Side-chain changes in a nanobody against a Ruegeria Xre-like antitoxin

A tyrosine at the end of a helix was the only aromatic residue in a site otherwise rich in leucines. It belonged to the target, an antitoxin Xre-like helix-turn-helix domain-containing protein from Ruegeria.

Target sequence: MSYSVRTIVILNDIKPGKFKDLEQARIDLGLTVKDLADLLQVSEATVYRAKKAPNKKLTPLESLLLGHLRENYLRPLSLA

Starting nanobody: QVQLVESGGGLVQPGGSLRLSCAASGFTYRPPVLAWFRQAPGKEREGVSWLEVLFGTTTYVDSVKDRFTISRHNANNTVYLQMNMLKPEDTAIYYCAAARKMNNIYSPESYDYWGQGTQVTVSS

Folding the sequences together gives this model.
Amino acid sequence: MSYSVRTIVILNDIKPGKFKDLEQARIDLGLTVKDLADLLQVSEATVYRAKKAPNKKLTPLESLLLGHLRENYLRPLSLA
Amino acid sequence: QVQLVESGGGLVQPGGSLRLSCAASGFTYRPPVLAWFRQAPGKEREGVSWLEVLFGTTTYVDSVKDRFTISRHNANNTVYLQMNMLKPEDTAIYYCAAARKMNNIYSPESYDYWGQGTQVTVSS
Repeated sequence: MSYSVRTIVILNDIKPGKFKDLEQARIDLGLTVKDLADLLQVSEATVYRAKKAPNKKLTPLESLLLGHLRENYLRPLSLA
Repeated sequence: QVQLVESGGGLVQPGGSLRLSCAASGFTYRPPVLAWFRQAPGKEREGVSWLEVLFGTTTYVDSVKDRFTISRHNANNTVYLQMNMLKPEDTAIYYCAAARKMNNIYSPESYDYWGQGTQVTVSS
């Protein structure tokens, strides 16, 4: 079985994160708490509660969202 | 360096159609919002259409709704504005713009990158 180098690099870039990392991505993109809540399909209250626990591990959905934001809007497009 | 270059403007009769293009290059990151603005002689620059890339949604000012369509072609990183049923009041310089952030996207002050503009003239 062989995998492309591109596939292996993508998998190695998946990192577990903390809520503070997602919150920083929100701020960097100028998203409101409501925007983030809508993207996660939770209430604004849930987001505000999560902001008070910045070191809590991300849920699977939060992790996928952070990865998507980093790959498409926060990571230089020229990376191999 | 980021560049936006509009094309496709011109002179057209009322009821006609034009398709504007905005070629984008030099972006380090994808802009979360791409938009078209216009400025008629003697008027303030106004928003026309917004493509919220992050949310996958489009928005239009009421005066062009159902007549104009904003779209993006992923393969060549080009933004389009299809303008149908053109009216004399659509006469303006049309600008494409991109923002790095999603806040206050309806205001031209929130846009970091602008093209040079392309003239659209609809003869009365």

Nothing here was measured: the structures were predicted, and every effect on binding was judged by computation from the modelled interface. Residues are numbered sequentially along each chain, with no antibody numbering scheme.

The starting binder used all three CDR loops. In CDR1, Y29 lay against target Y73 through P76, R30 hydrogen-bonded to target N72, and both R30 and P32 touched the tyrosine, Y73. In CDR2, L54 and F55 met a leucine patch that included target L31 and L39. In CDR3, K101, M102 and N103 ran along target L29, G30 and L31. Every change was made to the binder and judged against the current lead, the best design up to that point.

Trial 1, N103F in CDR3, was predicted to diminish binding. The asparagine had rested against target G30, a loop residue with no side chain. The variant could not be placed with confidence, so a poor fit for the large ring was only a guess. The starting design remained the current lead.

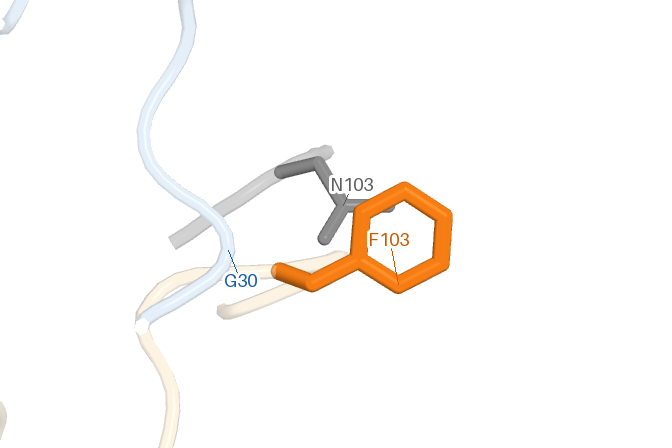
N103F beside target G30, with the old side chain in gray, the new one in orange and target residues in blue. Only one of the repeated predictions is pictured each time, with dashes for its possible hydrogen bonds; only those that persist from model to model count as bonds in the text.

In trial 2, L54I in CDR2 boosted predicted binding and was carried forward. Leucine had touched target L31, L39, L69 and Y73, while isoleucine touched L39 and Y73 in this model. The shorter contact list did not explain the gain. Isoleucine has the same size but branches closer to the backbone, a shape that may have suited this hydrophobic patch better.

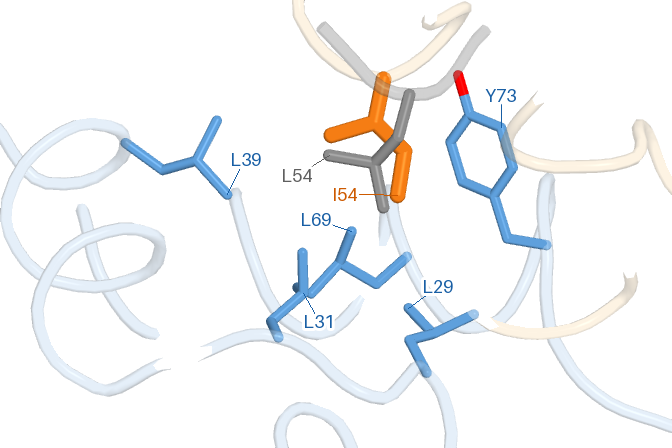
L54I among target L29, L31, L39, L69 and Y73.

Trial 3 made Y29H in CDR1, which left predicted binding about the same. Histidine kept the tyrosine's contacts with target Y73, L74 and R75, exchanged P76 for N72, and hydrogen-bonded to the backbone of target E71 and L74. Polar groups must shed water to form such bonds, which may be why they brought no net gain. The tyrosine stayed.

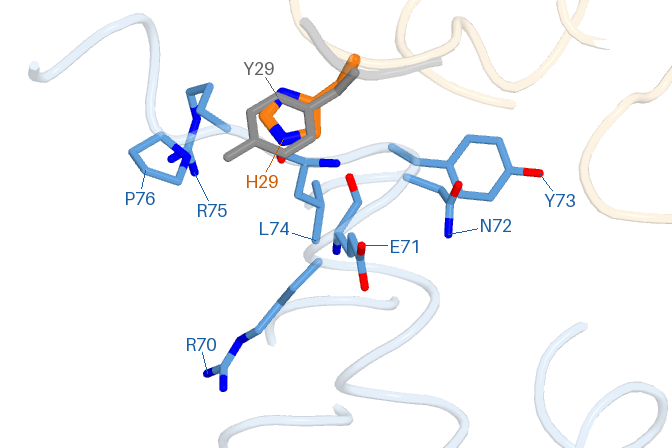
Y29H along the target stretch from R70 to P76.

Predicted binding diminished in trial 4 with R30F in CDR1, and the change was dropped. Phenylalanine preserved the backbone-to-backbone hydrogen bond with target N72 and the contact with Y73, but lacked the arginine's additional hydrogen bond and packing with N72. A rigid nonpolar ring was probably a poorer neighbor for that asparagine.

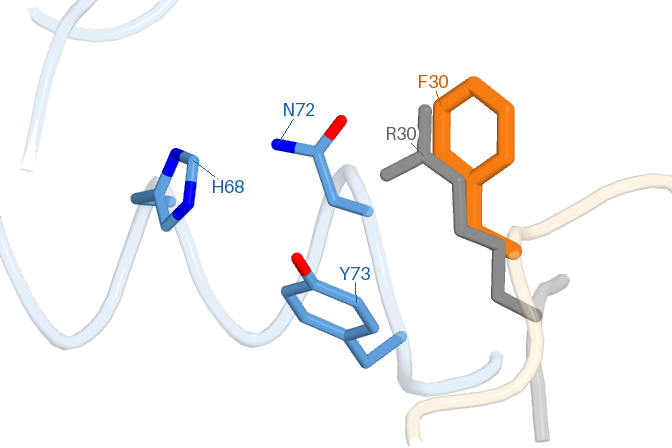
R30F near target H68, N72 and Y73.

G26R in CDR1, trial 5, made no appreciable difference to predicted binding and was not kept. Neither glycine nor arginine had a consistent contact with the target, so the added charge apparently found no partner.

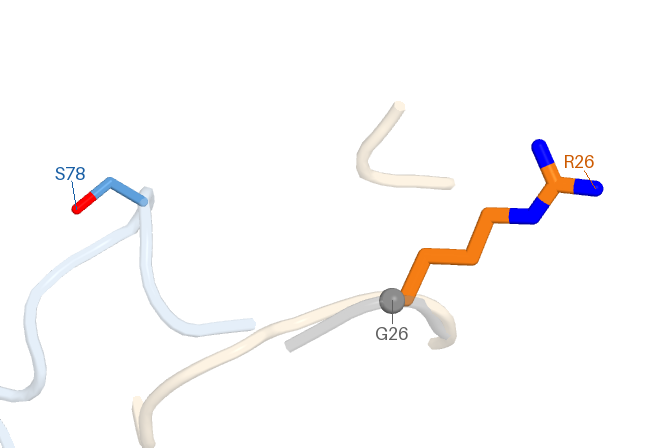
G26R shown with target S78.

Trial 6, P32L in CDR1, was predicted to boost binding. Proline had touched only target Y73, whereas leucine also reached target L29, plausibly covering more of the hydrophobic surface between them. The neighboring contacts shifted too. Binder Y29 left target Y73, and binder R30 gave up its packing and backbone-to-backbone bond with N72 for a different hydrogen bond to that residue's backbone. The current lead now carried L54I+P32L.

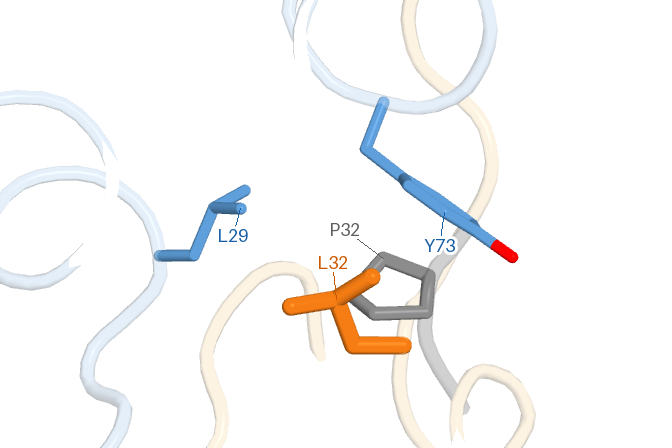
P32L with target L29 and Y73.

With T28V in CDR1, trial 7, predicted binding held roughly steady, and threonine was retained. Both residues lay against target P76 and formed a main-chain hydrogen bond with the backbone of L77. Valine resembles threonine with a methyl in place of the hydroxyl, so that hydroxyl seemed to contribute little.

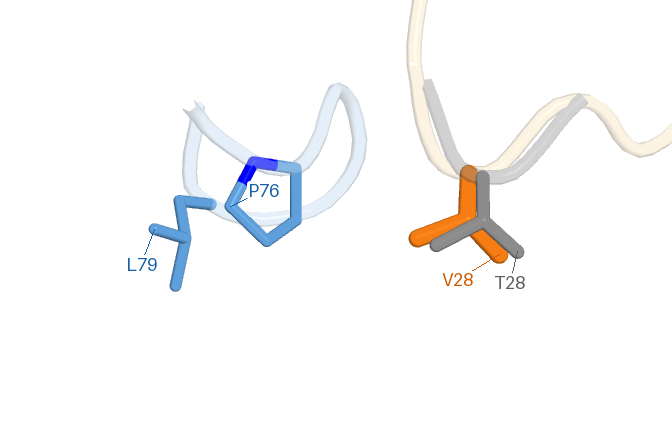
T28V near target P76 and L79.

Trial 8 introduced I54S, which sharply diminished predicted binding. In the current lead, the isoleucine by now touched target L31 as well as L39 and Y73. The serine variant had no reliable pose, but a small polar side chain would presumably have left those hydrophobic residues poorly covered. Isoleucine stayed.

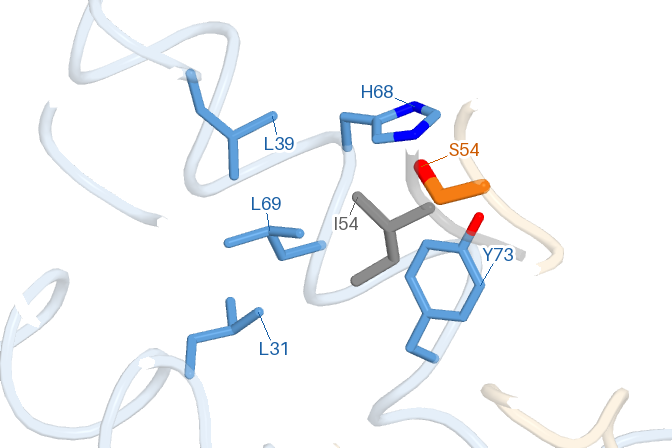
I54S, with the variant laid onto the earlier design's pose, among target L31, L39, H68, L69 and Y73.

In trial 9, Y29K was predicted to diminish binding greatly and was set aside. Lysine met the same target residues as tyrosine, L74, R75 and P76. Elsewhere, binder R30 traded its hydrogen bond to the N72 backbone for simple packing, and binder M102 lost touch with target L31. Since histidine had been tolerated here, a flat ring probably supported this target loop better than a flexible charged chain.

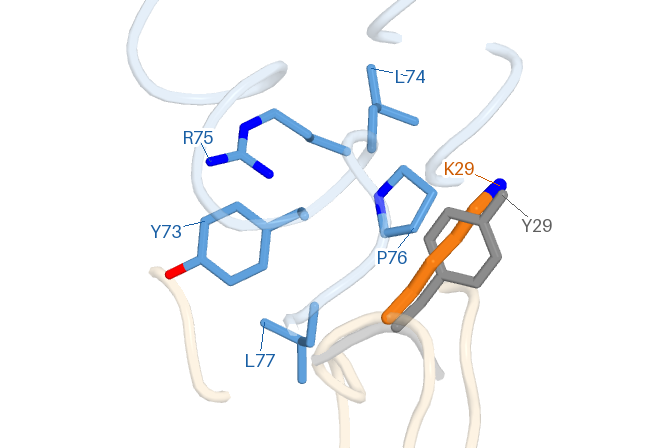
Y29K along target Y73 through L77.

R30S, the change in trial 10, diminished modelled binding and was not carried forward. Serine still touched target Y73 and made a backbone-to-backbone bond with N72 in place of the arginine's hydrogen bond, while binder Y29 regained its contact with Y73. These did not make up the difference, suggesting that arginine's length or hydrogen-bonding tip mattered.

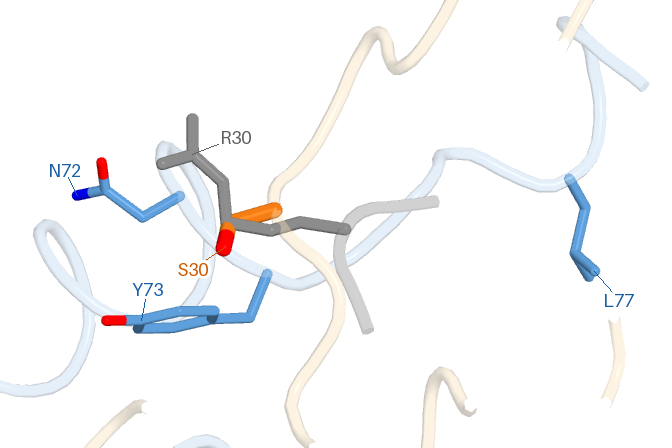
R30S with target N72, Y73 and L77.

Trial 11 made I54V, and predicted binding diminished steeply. Valine kept target L39 and Y73 but no longer reached L31. Binder F55 picked up target D38, and binder R30 lost its bond to the N72 backbone. Valine shares isoleucine's branching and is only one carbon smaller, so hydrophobic character and branching seemed insufficient without the full volume. The current lead was unchanged.

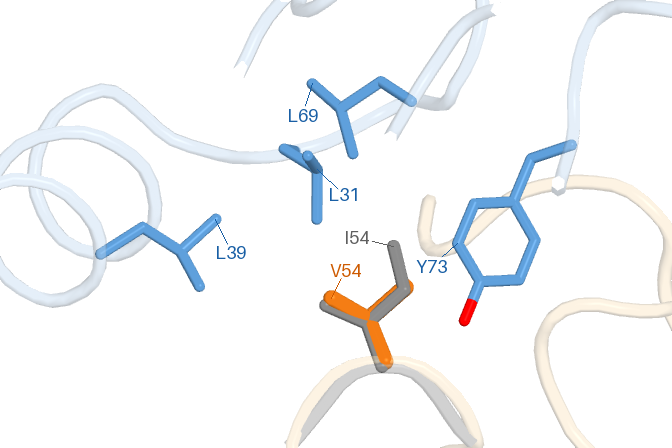
I54V among target L31, L39, L69 and Y73.

In trial 12, R30Q was expected to diminish binding, so arginine remained. Glutamine stayed against target Y73 but made no hydrogen bond to the N72 backbone. Aromatic, small polar and longer polar replacements had now all fallen short, which pointed to a particular role for arginine's reach or its guanidinium group.

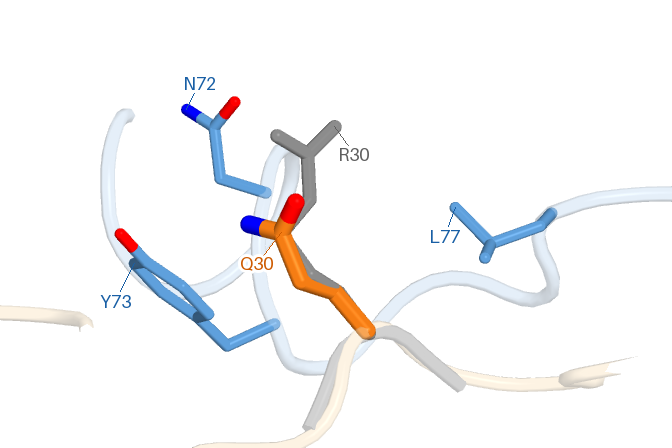
R30Q beside target N72, Y73 and L77.

Trial 13, E52R in CDR2, gave a predicted boost to binding. The glutamate had made no lasting contact with the target, whereas arginine formed a salt bridge with target D35, on the same helix as L39. Reversing the charge likely added an attraction and may also have removed a repulsion. The current lead became L54I+P32L+E52R.

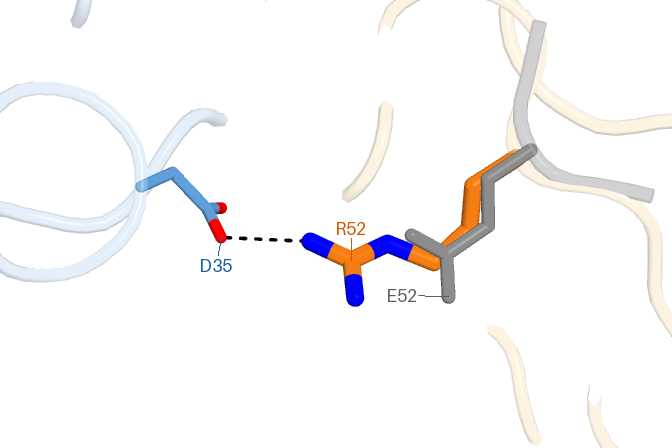
E52R with target D35.

I54R in trial 14 was predicted to diminish binding by a wide margin and was discarded. It replaced the isoleucine lying against target L31, L39 and Y73, and the resulting pose was too uncertain to read contacts from. Placing a long charged side chain among leucines would probably be costly, since they offer nothing to balance the charge.

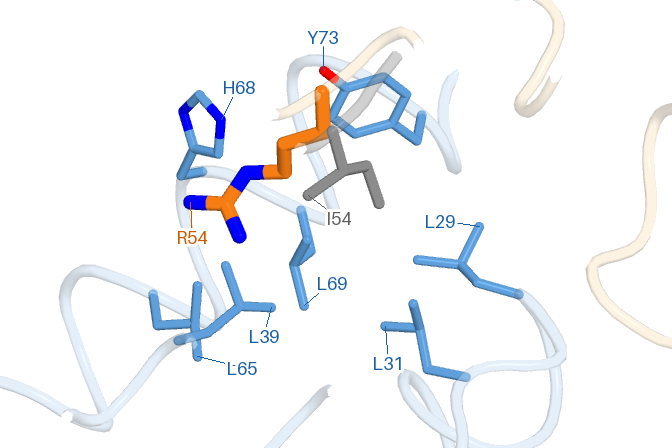
I54R, with the variant laid onto the earlier design's pose, amid target residues including L31, L39, L69 and Y73.

Trial 15 made R52V, which diminished predicted binding. The salt bridge to target D35 disappeared, and valine found no stable contact in its place. A neutral residue would also have avoided any repulsion from glutamate, so this result suggested that the salt bridge was useful in itself. Arginine was kept.

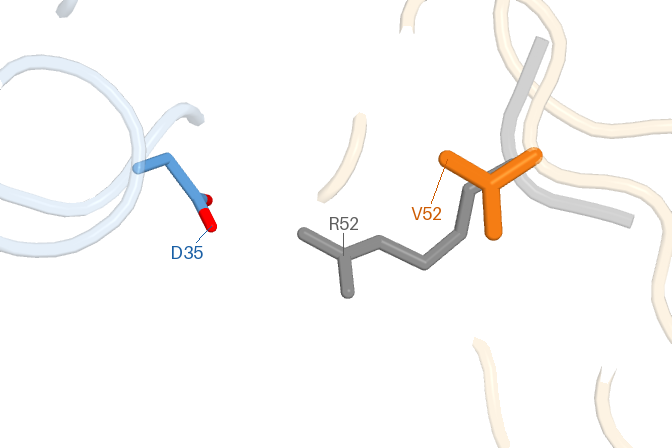
R52V with target D35.

For F27E in CDR1, trial 16's neighbor in the same loop set aside for the moment, see below; trial 16 itself made I54T and greatly diminished predicted binding. Threonine held on to target Y73 but lost L31 and L39, and a new contact between binder V53 and Y73 did not compensate. Being both short and partly polar, threonine seemed ill suited to the leucine patch, and isoleucine stayed.

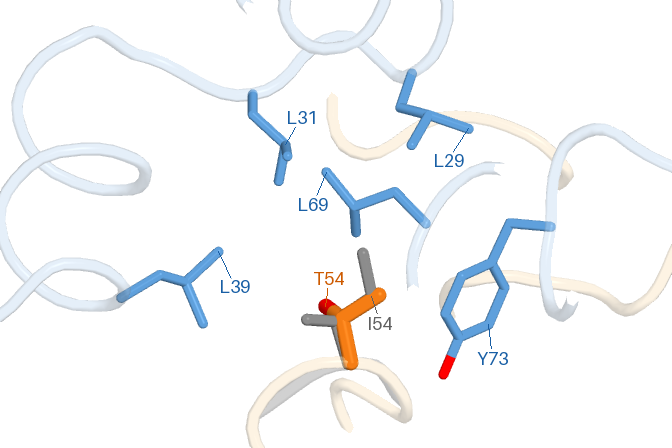
I54T among target L29, L31, L39, L69 and Y73.

In trial 17, F27E in CDR1 was predicted to diminish binding and was dropped. Both side chains only grazed target L77, so direct contacts did not explain the result. Binder R30 went from hydrogen bonding with N72 to merely resting on it, and binder I54 lost target L31. The phenylalanine may have helped hold CDR1 in shape.

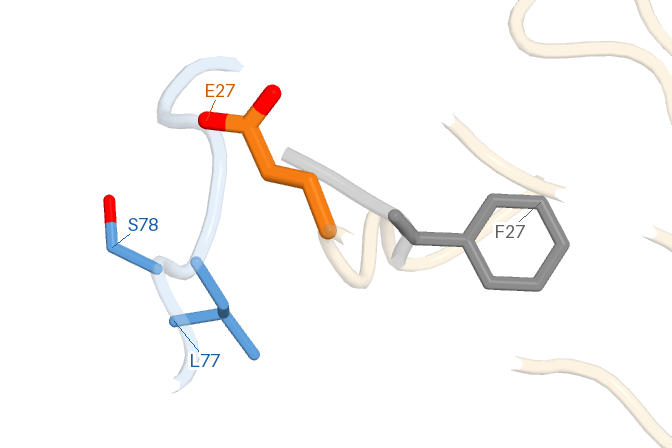
F27E near target L77 and S78, with the old binder laid onto the new pose.

Trial 18, M102Y in CDR3, severely diminished computed binding and was not kept. Tyrosine retained both the backbone-to-backbone hydrogen bond with target L29 and the contact with L31. However, binder I54 lost L31 while binder F55 gained it. The stiff ring may have disturbed packing that flexible methionine allowed, although this small rearrangement hardly accounted for so large a loss.

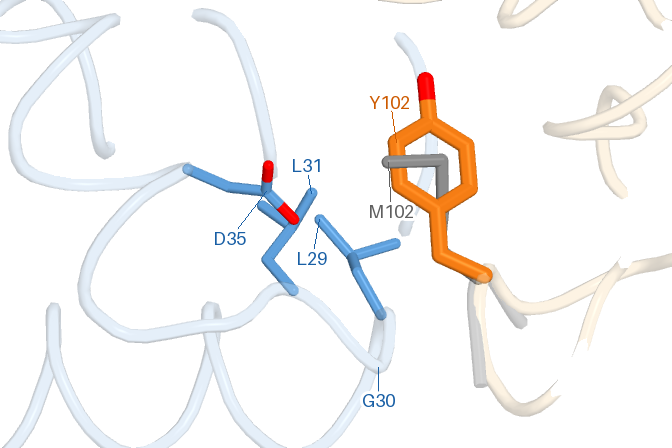
M102Y beside target L29, G30, L31 and D35.

The best design overall was the one from trial 13, carrying P32L+E52R+L54I. It was predicted to bind far better than the starting nanobody, and its interface was modelled with moderate confidence.

Final sequence: QVQLVESGGGLVQPGGSLRLSCAASGFTYRPLVLAWFRQAPGKEREGVSWLRVIFGTTTYVDSVKDRFTISRHNANNTVYLQMNMLKPEDTAIYYCAAARKMNNIYSPESYDYWGQGTQVTVSS

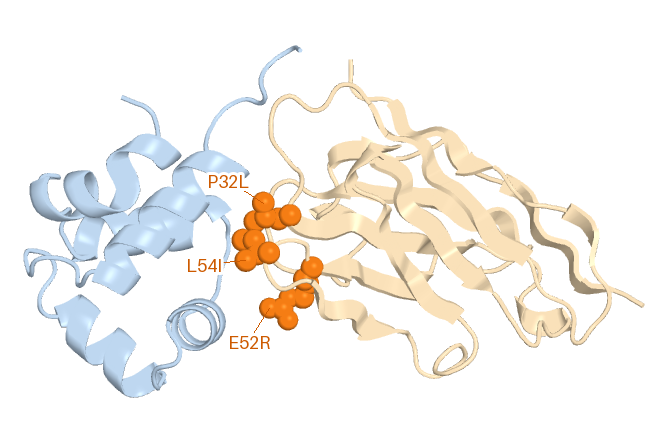
The whole final complex, with the target in pale blue, the binder in pale orange and the side chains changed by P32L+E52R+L54I as orange spheres.

The predictions favored a binder that covered target Y73 and the nearby leucines with well-fitted aliphatic side chains. Binder position 54 was especially demanding: isoleucine, against target L31, L39 and Y73, did better than leucine and far better than smaller, polar or charged residues. Leucine at binder position 32 extended that cover to target L29. Around this core, the predictions preferred arginine at position 52 to pair with target D35 and arginine at position 30 to bond with the N72 backbone. They also favored a ring at binder position 29, either tyrosine or histidine, against the target loop beginning at L74.

Main-chain hydrogen bonds from binder T28 to target L77 and from binder M102 to target L29 completed the modelled interface. The changes tried at binder positions 26 and 28 offered nothing. By these predictions, the things to avoid were shrinking position 54 or making it polar, giving up either arginine, putting lysine at 29 or glutamate at 27, and bringing bulky aromatic rings into CDR3 at 102 or 103.